# Side-chain changes in a minibinder against a flavodoxin-like protein

The target is a flavodoxin-like protein from Porphyromonadaceae.

Target sequence: MKVLVIYSHTYHEKSYAGKAILEVLKAQPNVEIRNLEELYPDLNKIDIAAEQEALVGADVIIFHHPVFWFSVPAAMKRYLDQVFQYGFAYGTGGDKLKGKKFIHSYTTGSGAATFEDSEFSSALSLPLKCTAAYTQMDYVGAFPLYGQLSLTNPNVAQEAREHAEKLVSLLKTL

Starting binder sequence: MTPEARMIDTKAESDPQRFKKLLGMVRGMDESEVEPIVEDLAAALGITPEEFKRRVRAYIAAQ

Backbone model:
Amino acid sequence: MKVLVIYSHTYHEKSYAGKAILEVLKAQPNVEIRNLEELYPDLNKIDIAAEQEALVGADVIIFHHPVFWFSVPAAMKRYLDQVFQYGFAYGTGGDKLKGKKFIHSYTTGSGAATFEDSEFSSALSLPLKCTAAYTQMDYVGAFPLYGQLSLTNPNVAQEAREHAEKLVSLLKTL
Amino acid sequence: MTPEARMIDTKAESDPQRFKKLLGMVRGMDESEVEPIVEDLAAALGITPEEFKRRVRAYIAAQ
Repeated sequence: MKVLVIYSHTYHEKSYAGKAILEVLKAQPNVEIRNLEELYPDLNKIDIAAEQEALVGADVIIFHHPVFWFSVPAAMKRYLDQVFQYGFAYGTGGDKLKGKKFIHSYTTGSGAATFEDSEFSSALSLPLKCTAAYTQMDYVGAFPLYGQLSLTNPNVAQEAREHAEKLVSLLKTL
Repeated sequence: MTPEARMIDTKAESDPQRFKKLLGMVRGMDESEVEPIVEDLAAALGITPEEFKRRVRAYIAAQ
């Protein structure tokens, strides 16, 4: 089983959670990580063919990102806009993602109480759930990690490592 | 100095006043956006960013 992680964080080097999560995932032999801001500091130069080839070769696709304005970072949105093309992800002949498992993982600065039982939680998860459905992927679920601000949380790195370990355990059930 | 740090008067506002204001301003922000604000405020108070965070966490625990 091949796992592809599409990772985006505009300021990755300043992210305790992002660094900890990638450290755990990189240790897995069946996981490939594509760090979008690292690969494409110029978003006008996304290598669409290379990204589509990586997606085709994967059995499980994980999108991981922090929440910026209830959404994905700009690089991840550009990736979706340019890589998920007609005839590849949707439309005539656009079945190349069909049946792949899709996992949405994200971190928030604010704690769980801000998001649980609120329309904000739906706003964070629904766009990629709809994307997975439209592209015929098997949507596994959304897996948030809340409260990832060192201002308010002394345990950010440890919680992020535990989150990534839970993702690894989830992968073993697929 | 970040625009957010400029909105907090570190000389006139008490710790509870500035921490409440800061927590409201950073709602929804990522760690990478918050750290520069913390750095600026800590510098203005003459303390380390870690000491500033400890004070904020103590304030939260007292609520």

All structures here are computed, and every binding outcome is a prediction from a modeled interface, not a measurement.

1. If G28A/E33Y is made, the binder is predicted to bind worse than the starting design. Binder G28, in a loop, hydrogen-bonds through its backbone to target S110, while E33, in helix 3, only grazes target F68. The variant cannot be placed with confidence, so its contacts are unknown and neither change can be singled out. The start remains the running best.

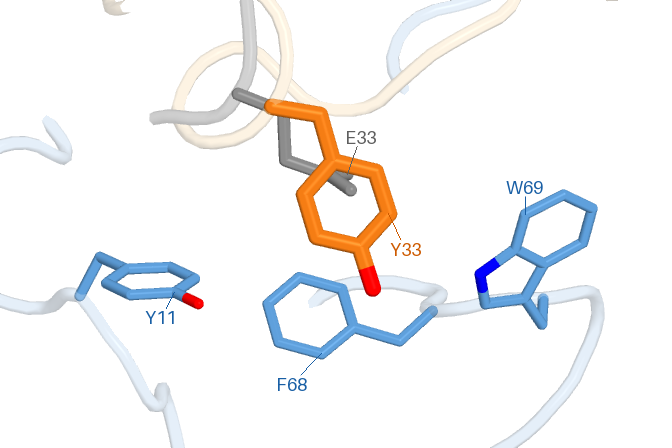
E33Y beside target Y11, F68 and W69, with the old side chain gray, the new one orange and target residues blue. Dashes in these pictures mark polar contacts in a single prediction; only those that persist from model to model count as bonds in the text.

2. The E33K/K53T/R57D variant should bind less tightly than the running best. In binder helix 4, K53 hydrogen-bonds to target S150 and lies against L151, while R57 bonds to the S150 backbone and rests on T152 and P154. No reliable pose emerges. Shorter side chains may fail to reach this target loop, though the charge reversals at 33 and 57 could also matter.

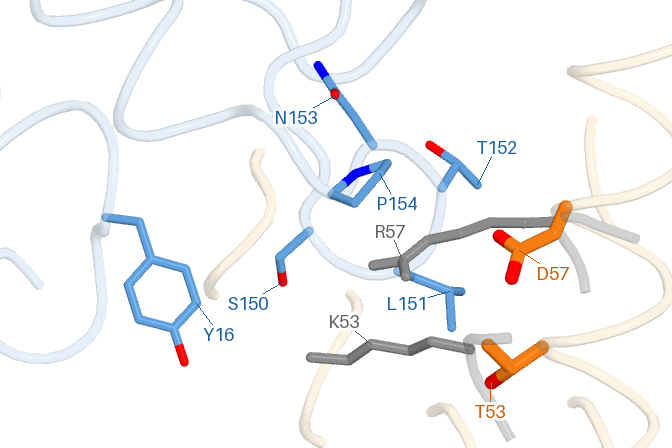
R57D and K53T with target S150, L151, T152 and P154.

3. For D30F/E33M/E35R, the predicted verdict is destabilizing for binding. Binder D30 hydrogen-bonds to target H9 and touches F68, and E35 hydrogen-bonds to target S150. Phenylalanine cannot replace the side-chain bond at 30, and arginine reverses the charge at 35. Either could hurt, as could M33, but the variant's placement is too uncertain to tell.

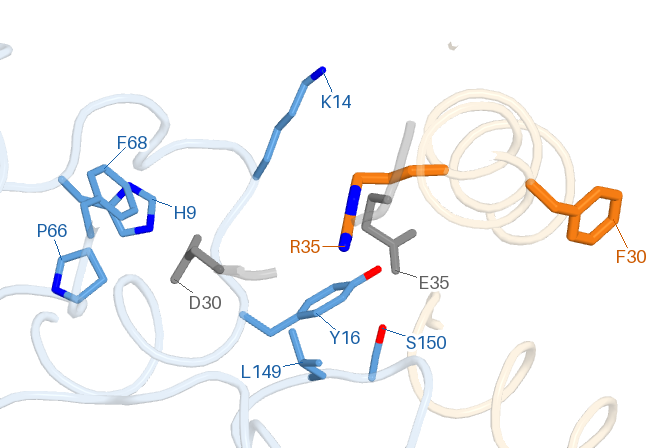
D30F and E35R, laid onto the earlier pose, near target H9, F68 and S150.

4. The model output for G28F/D30E is greatly improved binding. Where glycine offered only a backbone bond, binder F28 now nestles against target F70, T114, F115 and F120. E30, one methylene longer than aspartate, keeps the target H9 bond and F68 contact while adding packing against H9 and P66. Binder R27 takes over the backbone bond to target S110, and E33 settles against F68. Burying a ring in an aromatic patch plausibly helps, although the two changes are not separated. This becomes the running best.

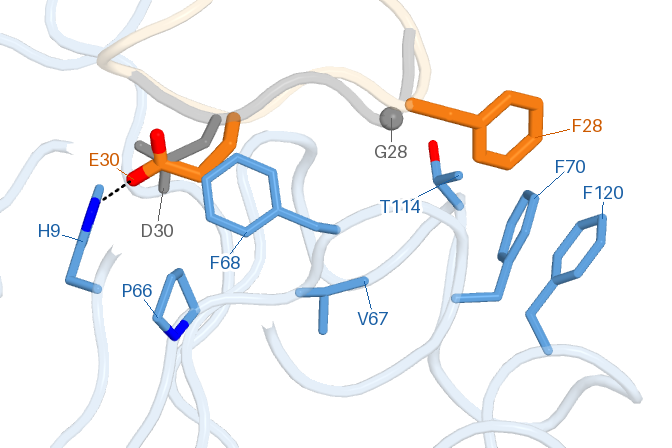
D30E and G28F among target H9, P66, F68, F70, T114 and F120.

5. If R6Q/V26T/E31D is made, binding is expected to be far worse. Binder R6, in helix 1, has no lasting target contact, and V26, in helix 2, only brushes target S110, L149 and L151. E31 lies against target Y16, L149 and S150, hydrogen-bonding to the serine's side chain and backbone. Shortening it might strain those bonds, but the model gives no dependable arrangement to inspect.

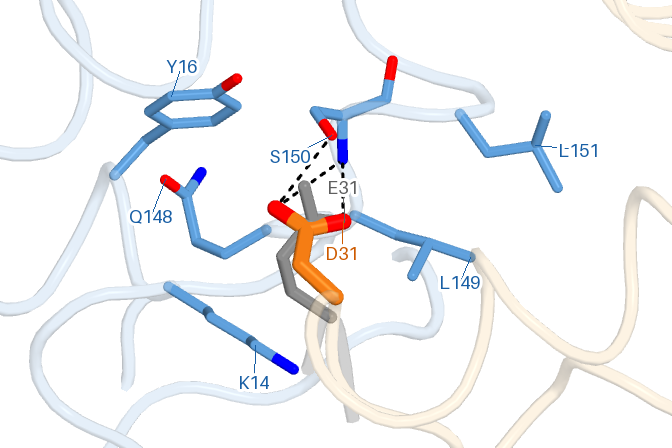
E31D near target Y16, L149 and S150.

6. The R27I/V34M/F52I variant should bind much less tightly than the running best. Binder I27 keeps the backbone bond to target S110, and M34 still meets target L149 and L151. I52, however, loses the contact that F52 made with L151. Binder F28 also leaves target F120, and E30 loses its hold on H9. A smaller residue at 52 and a longer one at 34 may shift how the whole binder sits.

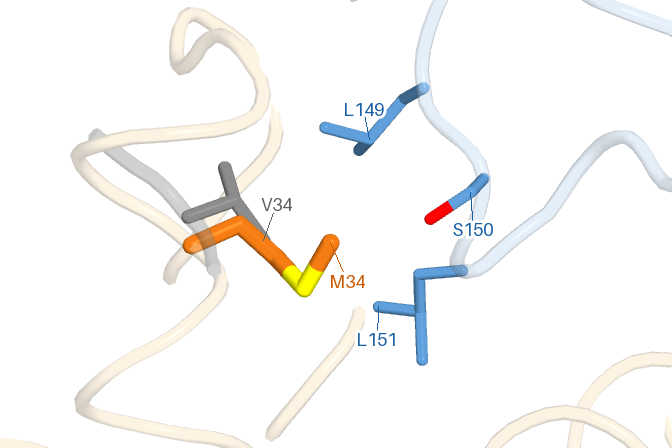
V34M against target L149 and L151.

7. For V26T/E31D, the predicted verdict is destabilizing for binding. Binder T26 stays at the margin of target L149 and L151, and D31 preserves the contacts of E31. The losses lie nearby: binder E30 no longer rests against target H9 and P66, and E33 slips off F68. The shorter acid may keep its bonds by tugging on its neighbors. The penalty is milder than in step 5, suggesting that R6Q did harm there despite R6 making no steady contact.

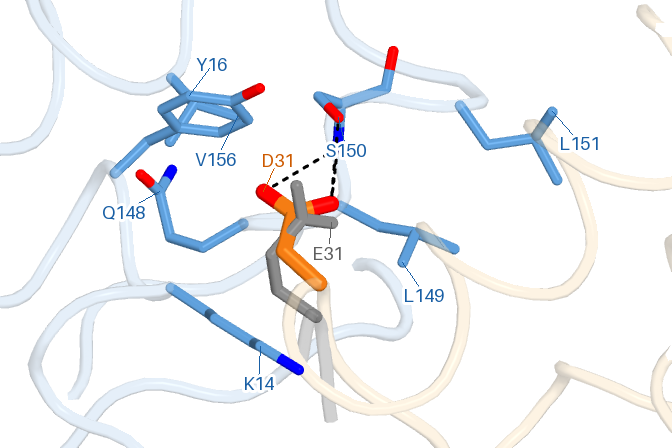
E31D with target Y16, Q148, L149 and S150.

8. The model output for F52G/R57N is severely impaired binding, with no trustworthy pose. Glycine removes the binder ring that covers target L151 and tends to destabilize helices. Asparagine is much shorter than the arginine that reaches target S150, T152 and P154. Both changes probably weaken the grip of helix 4.

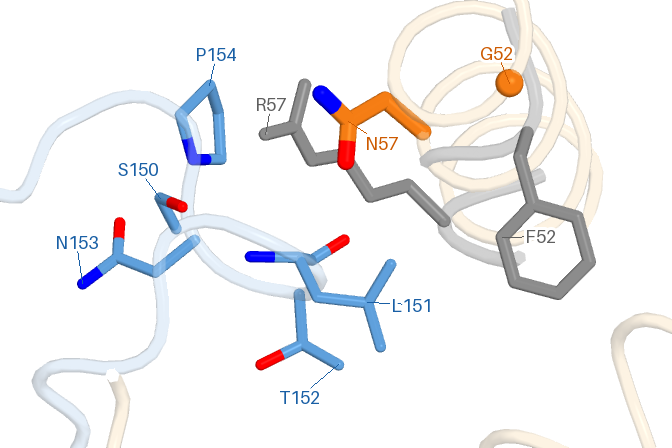
R57N and F52G beside target S150, L151, T152 and P154.

9. If A12S/E30M/E35A is made, the binder is predicted to bind far worse. Binder A12 has no regular target contact, but E30 and E35 hydrogen-bond to target H9 and S150, respectively. Methionine and alanine are poor substitutes for those carboxylates. The binding position is unresolved, though, as in step 3, the drop accompanies a nonpolar residue at 30.

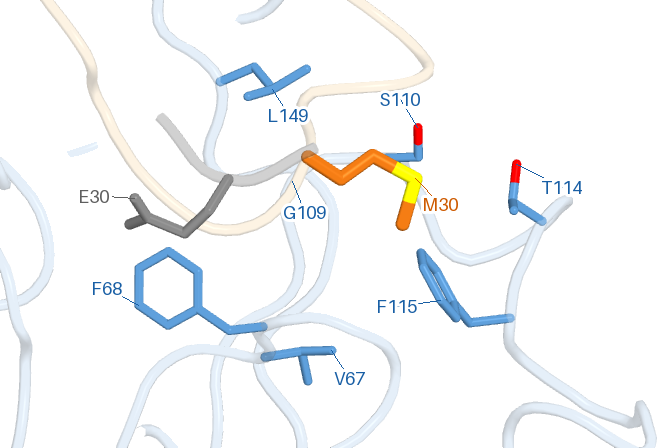
E30M, laid onto the earlier pose, near target V67, F68 and S110.

10. The L22F/V34I variant should bind much more weakly than the running best. Binder L22, in helix 2, and V34, in helix 3, both touch target L151, and V34 also meets L149. The replacements are hydrophobic but larger, so crowding around L151 is a reasonable guess, though there is no firm pose to confirm it.

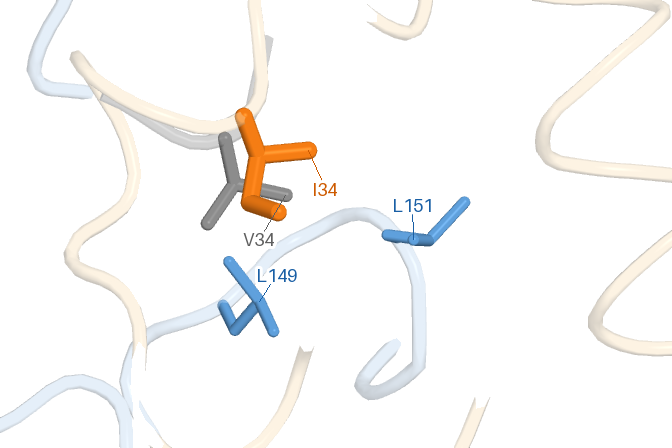
V34I beside target L149 and L151.

11. For F28M/E31M/S32T, the predicted verdict is strongly destabilizing for binding. The binder gives up the ring that meets target F70, F115 and F120, along with the carboxylate that bonds to target S150. Threonine also adds a branch where S32 touches target Y11 and K14. The model settles on no convincing complex, leaving the cost of each change unknown.

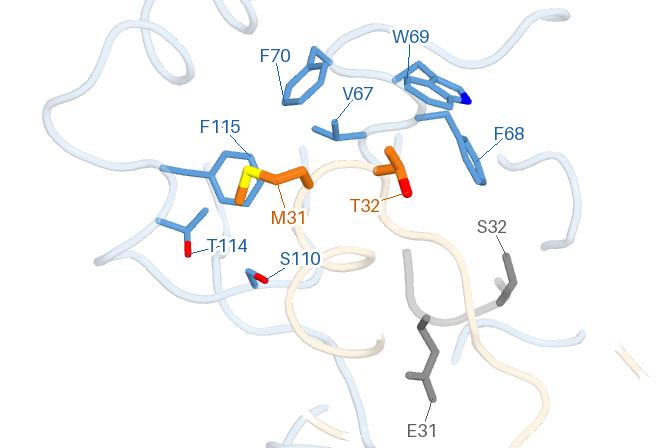
E31M and S32T, laid onto the earlier pose, with target F68, W69 and F70.

12. The model output for L22P/F28M/S32A is sharply impaired binding, again without a credible placement. Proline probably disrupts binder helix 2 where L22 meets target L151, and alanine removes the hydroxyl near target Y11 and K14. F28M recurs from step 11, hinting that methionine is a poor stand-in for the ring, but it is never tested alone.

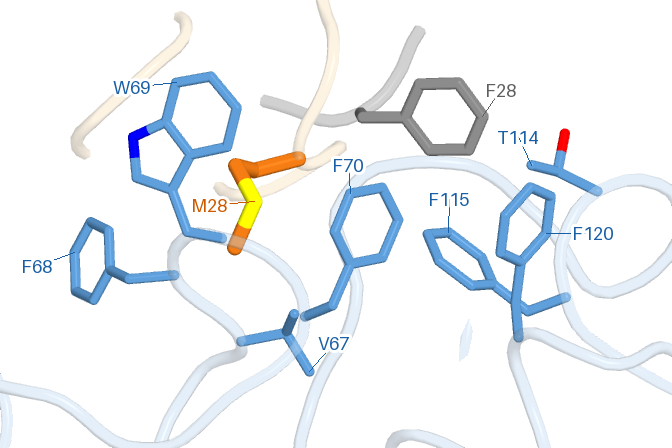
F28M, laid onto the earlier pose, near target F70, T114, F115 and F120.

13. If I8F/E31D/E35I is made, the binder is predicted to bind better. Binder position 8 makes no steady target contact before or after. D31 retains the bonds to target S150 and trades contact with Y16 for Q148. I35 gives up the S150 bond and just skims target K14, Y16 and S150. Binder K53 also leaves S150, and E33 leaves F68, but V38 gains contact with target L151 and R57 gains a bond to its backbone. Since E31D also appears in the weaker steps 5 and 7, its value may depend on context, perhaps on a nonpolar neighbor at 35. All three changes enter the running best.

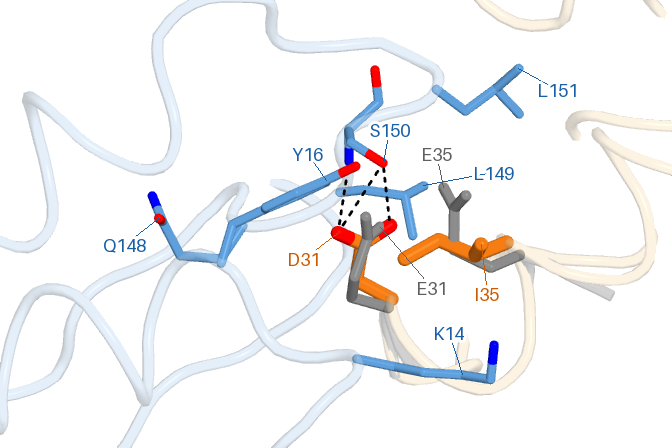
E31D and E35I with target K14, Y16, Q148 and S150.

14. The Q17E/R18I/V26T variant should bind more tightly than the running best. Binder positions 17 and 18, in helix 2, have no sustained target contact in either form, and T26 only brushes target L149 and L151. Binder E33 regains target F68, while D31 loses Q148 and V38 loses L151. These contacts do not readily explain the gain. The variant becomes the running best, so both changes from step 7 are now carried forward in a different background.

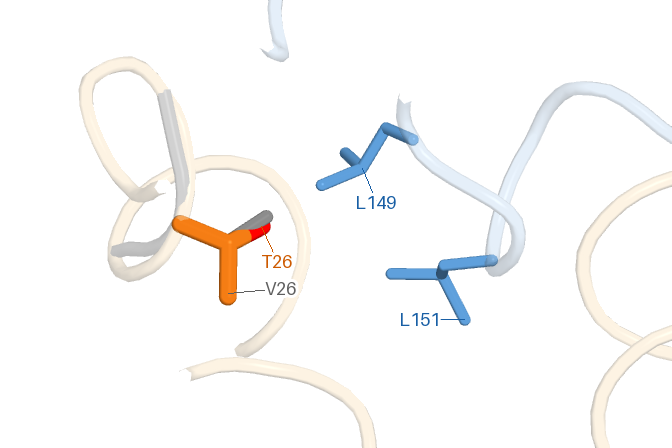
V26T near target L149 and L151.

15. For F28G/E30D/D31E, which restores three starting residues, the predicted verdict is strongly destabilizing for binding. Binder G28 abandons the target's aromatic patch and scarcely reaches S110. D30 keeps the bond to target H9 but loses packing against H9 and P66. E31 recovers target Y16, and K53 returns to S150, yet binder R27, E33 and V34 lose target S110, F68 and L149, respectively. This mirrors step 4 and supports the importance of F28 and E30 as a pair.

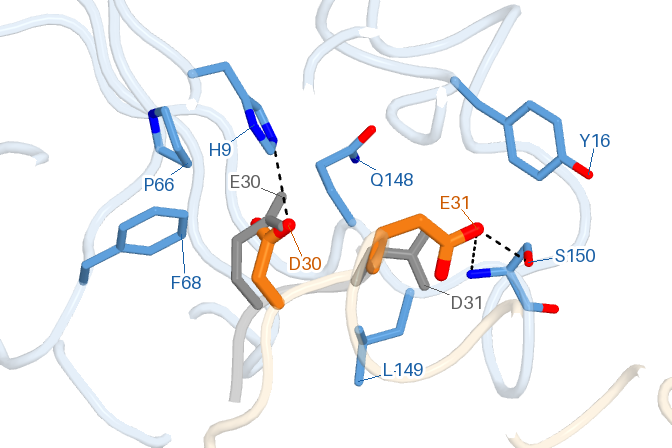
D31E and E30D with target H9, Y16, P66, F68 and S150.

16. The model output for V34I/I35V/R57N is greatly impaired binding. Binder I34 keeps target L149 but loses L151, and V35 only grazes the target Y16 that I35 had come to rest against. N57 still bonds to the target L151 backbone but loses S150, T152 and P154. Binder L22 and I60 also come away from target L151 and T152, so the whole clasp around this loop appears to loosen.

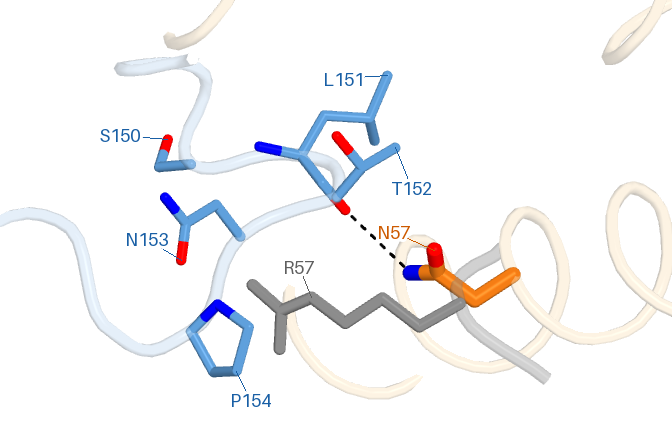
R57N beside target S150, L151, T152 and P154.

The best design overall comes from step 14 and carries I8F/Q17E/R18I/V26T/G28F/D30E/E31D/E35I. It has a confidently modeled interface and is predicted to bind far better than the start.

Final binder sequence: MTPEARMFDTKAESDPEIFKKLLGMTRFMEDSEVIPIVEDLAAALGITPEEFKRRVRAYIAAQ

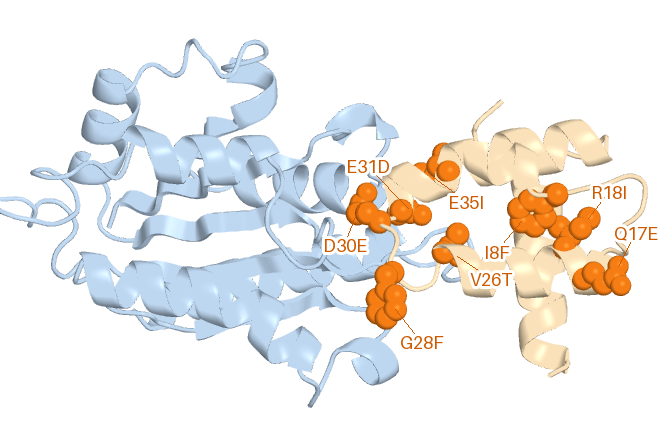
The final complex, with the target pale blue, the binder pale orange and side chains that differ from the start as orange spheres.

Against this target, the predictions favor an aromatic ring at binder position 28, set against target F70, T114, F115 and F120. They pair it with glutamate at 30, which bonds to target H9 and reaches P66 and F68. The backbone of binder 27 supplies a bond to target S110.

They also favor a close hydrophobic fit around target L151, formed by binder L22, V34, F52, V56 and the aliphatic stem of K53. An acid at binder 31 and the long R57 hydrogen-bond to this same target loop, while R57 and I60 cover target T152. Binder 35 does not need its S150 bond, and isoleucine there can lean on target Y16.

The predictions argue against losing the ring at 28, placing nonpolar residues at 30, enlarging 22 or 34, putting proline in helix 2, and shortening 52 or 57. Every step combines changes, so these preferences are inferred from groups, and an individual change may fare differently among new neighbors.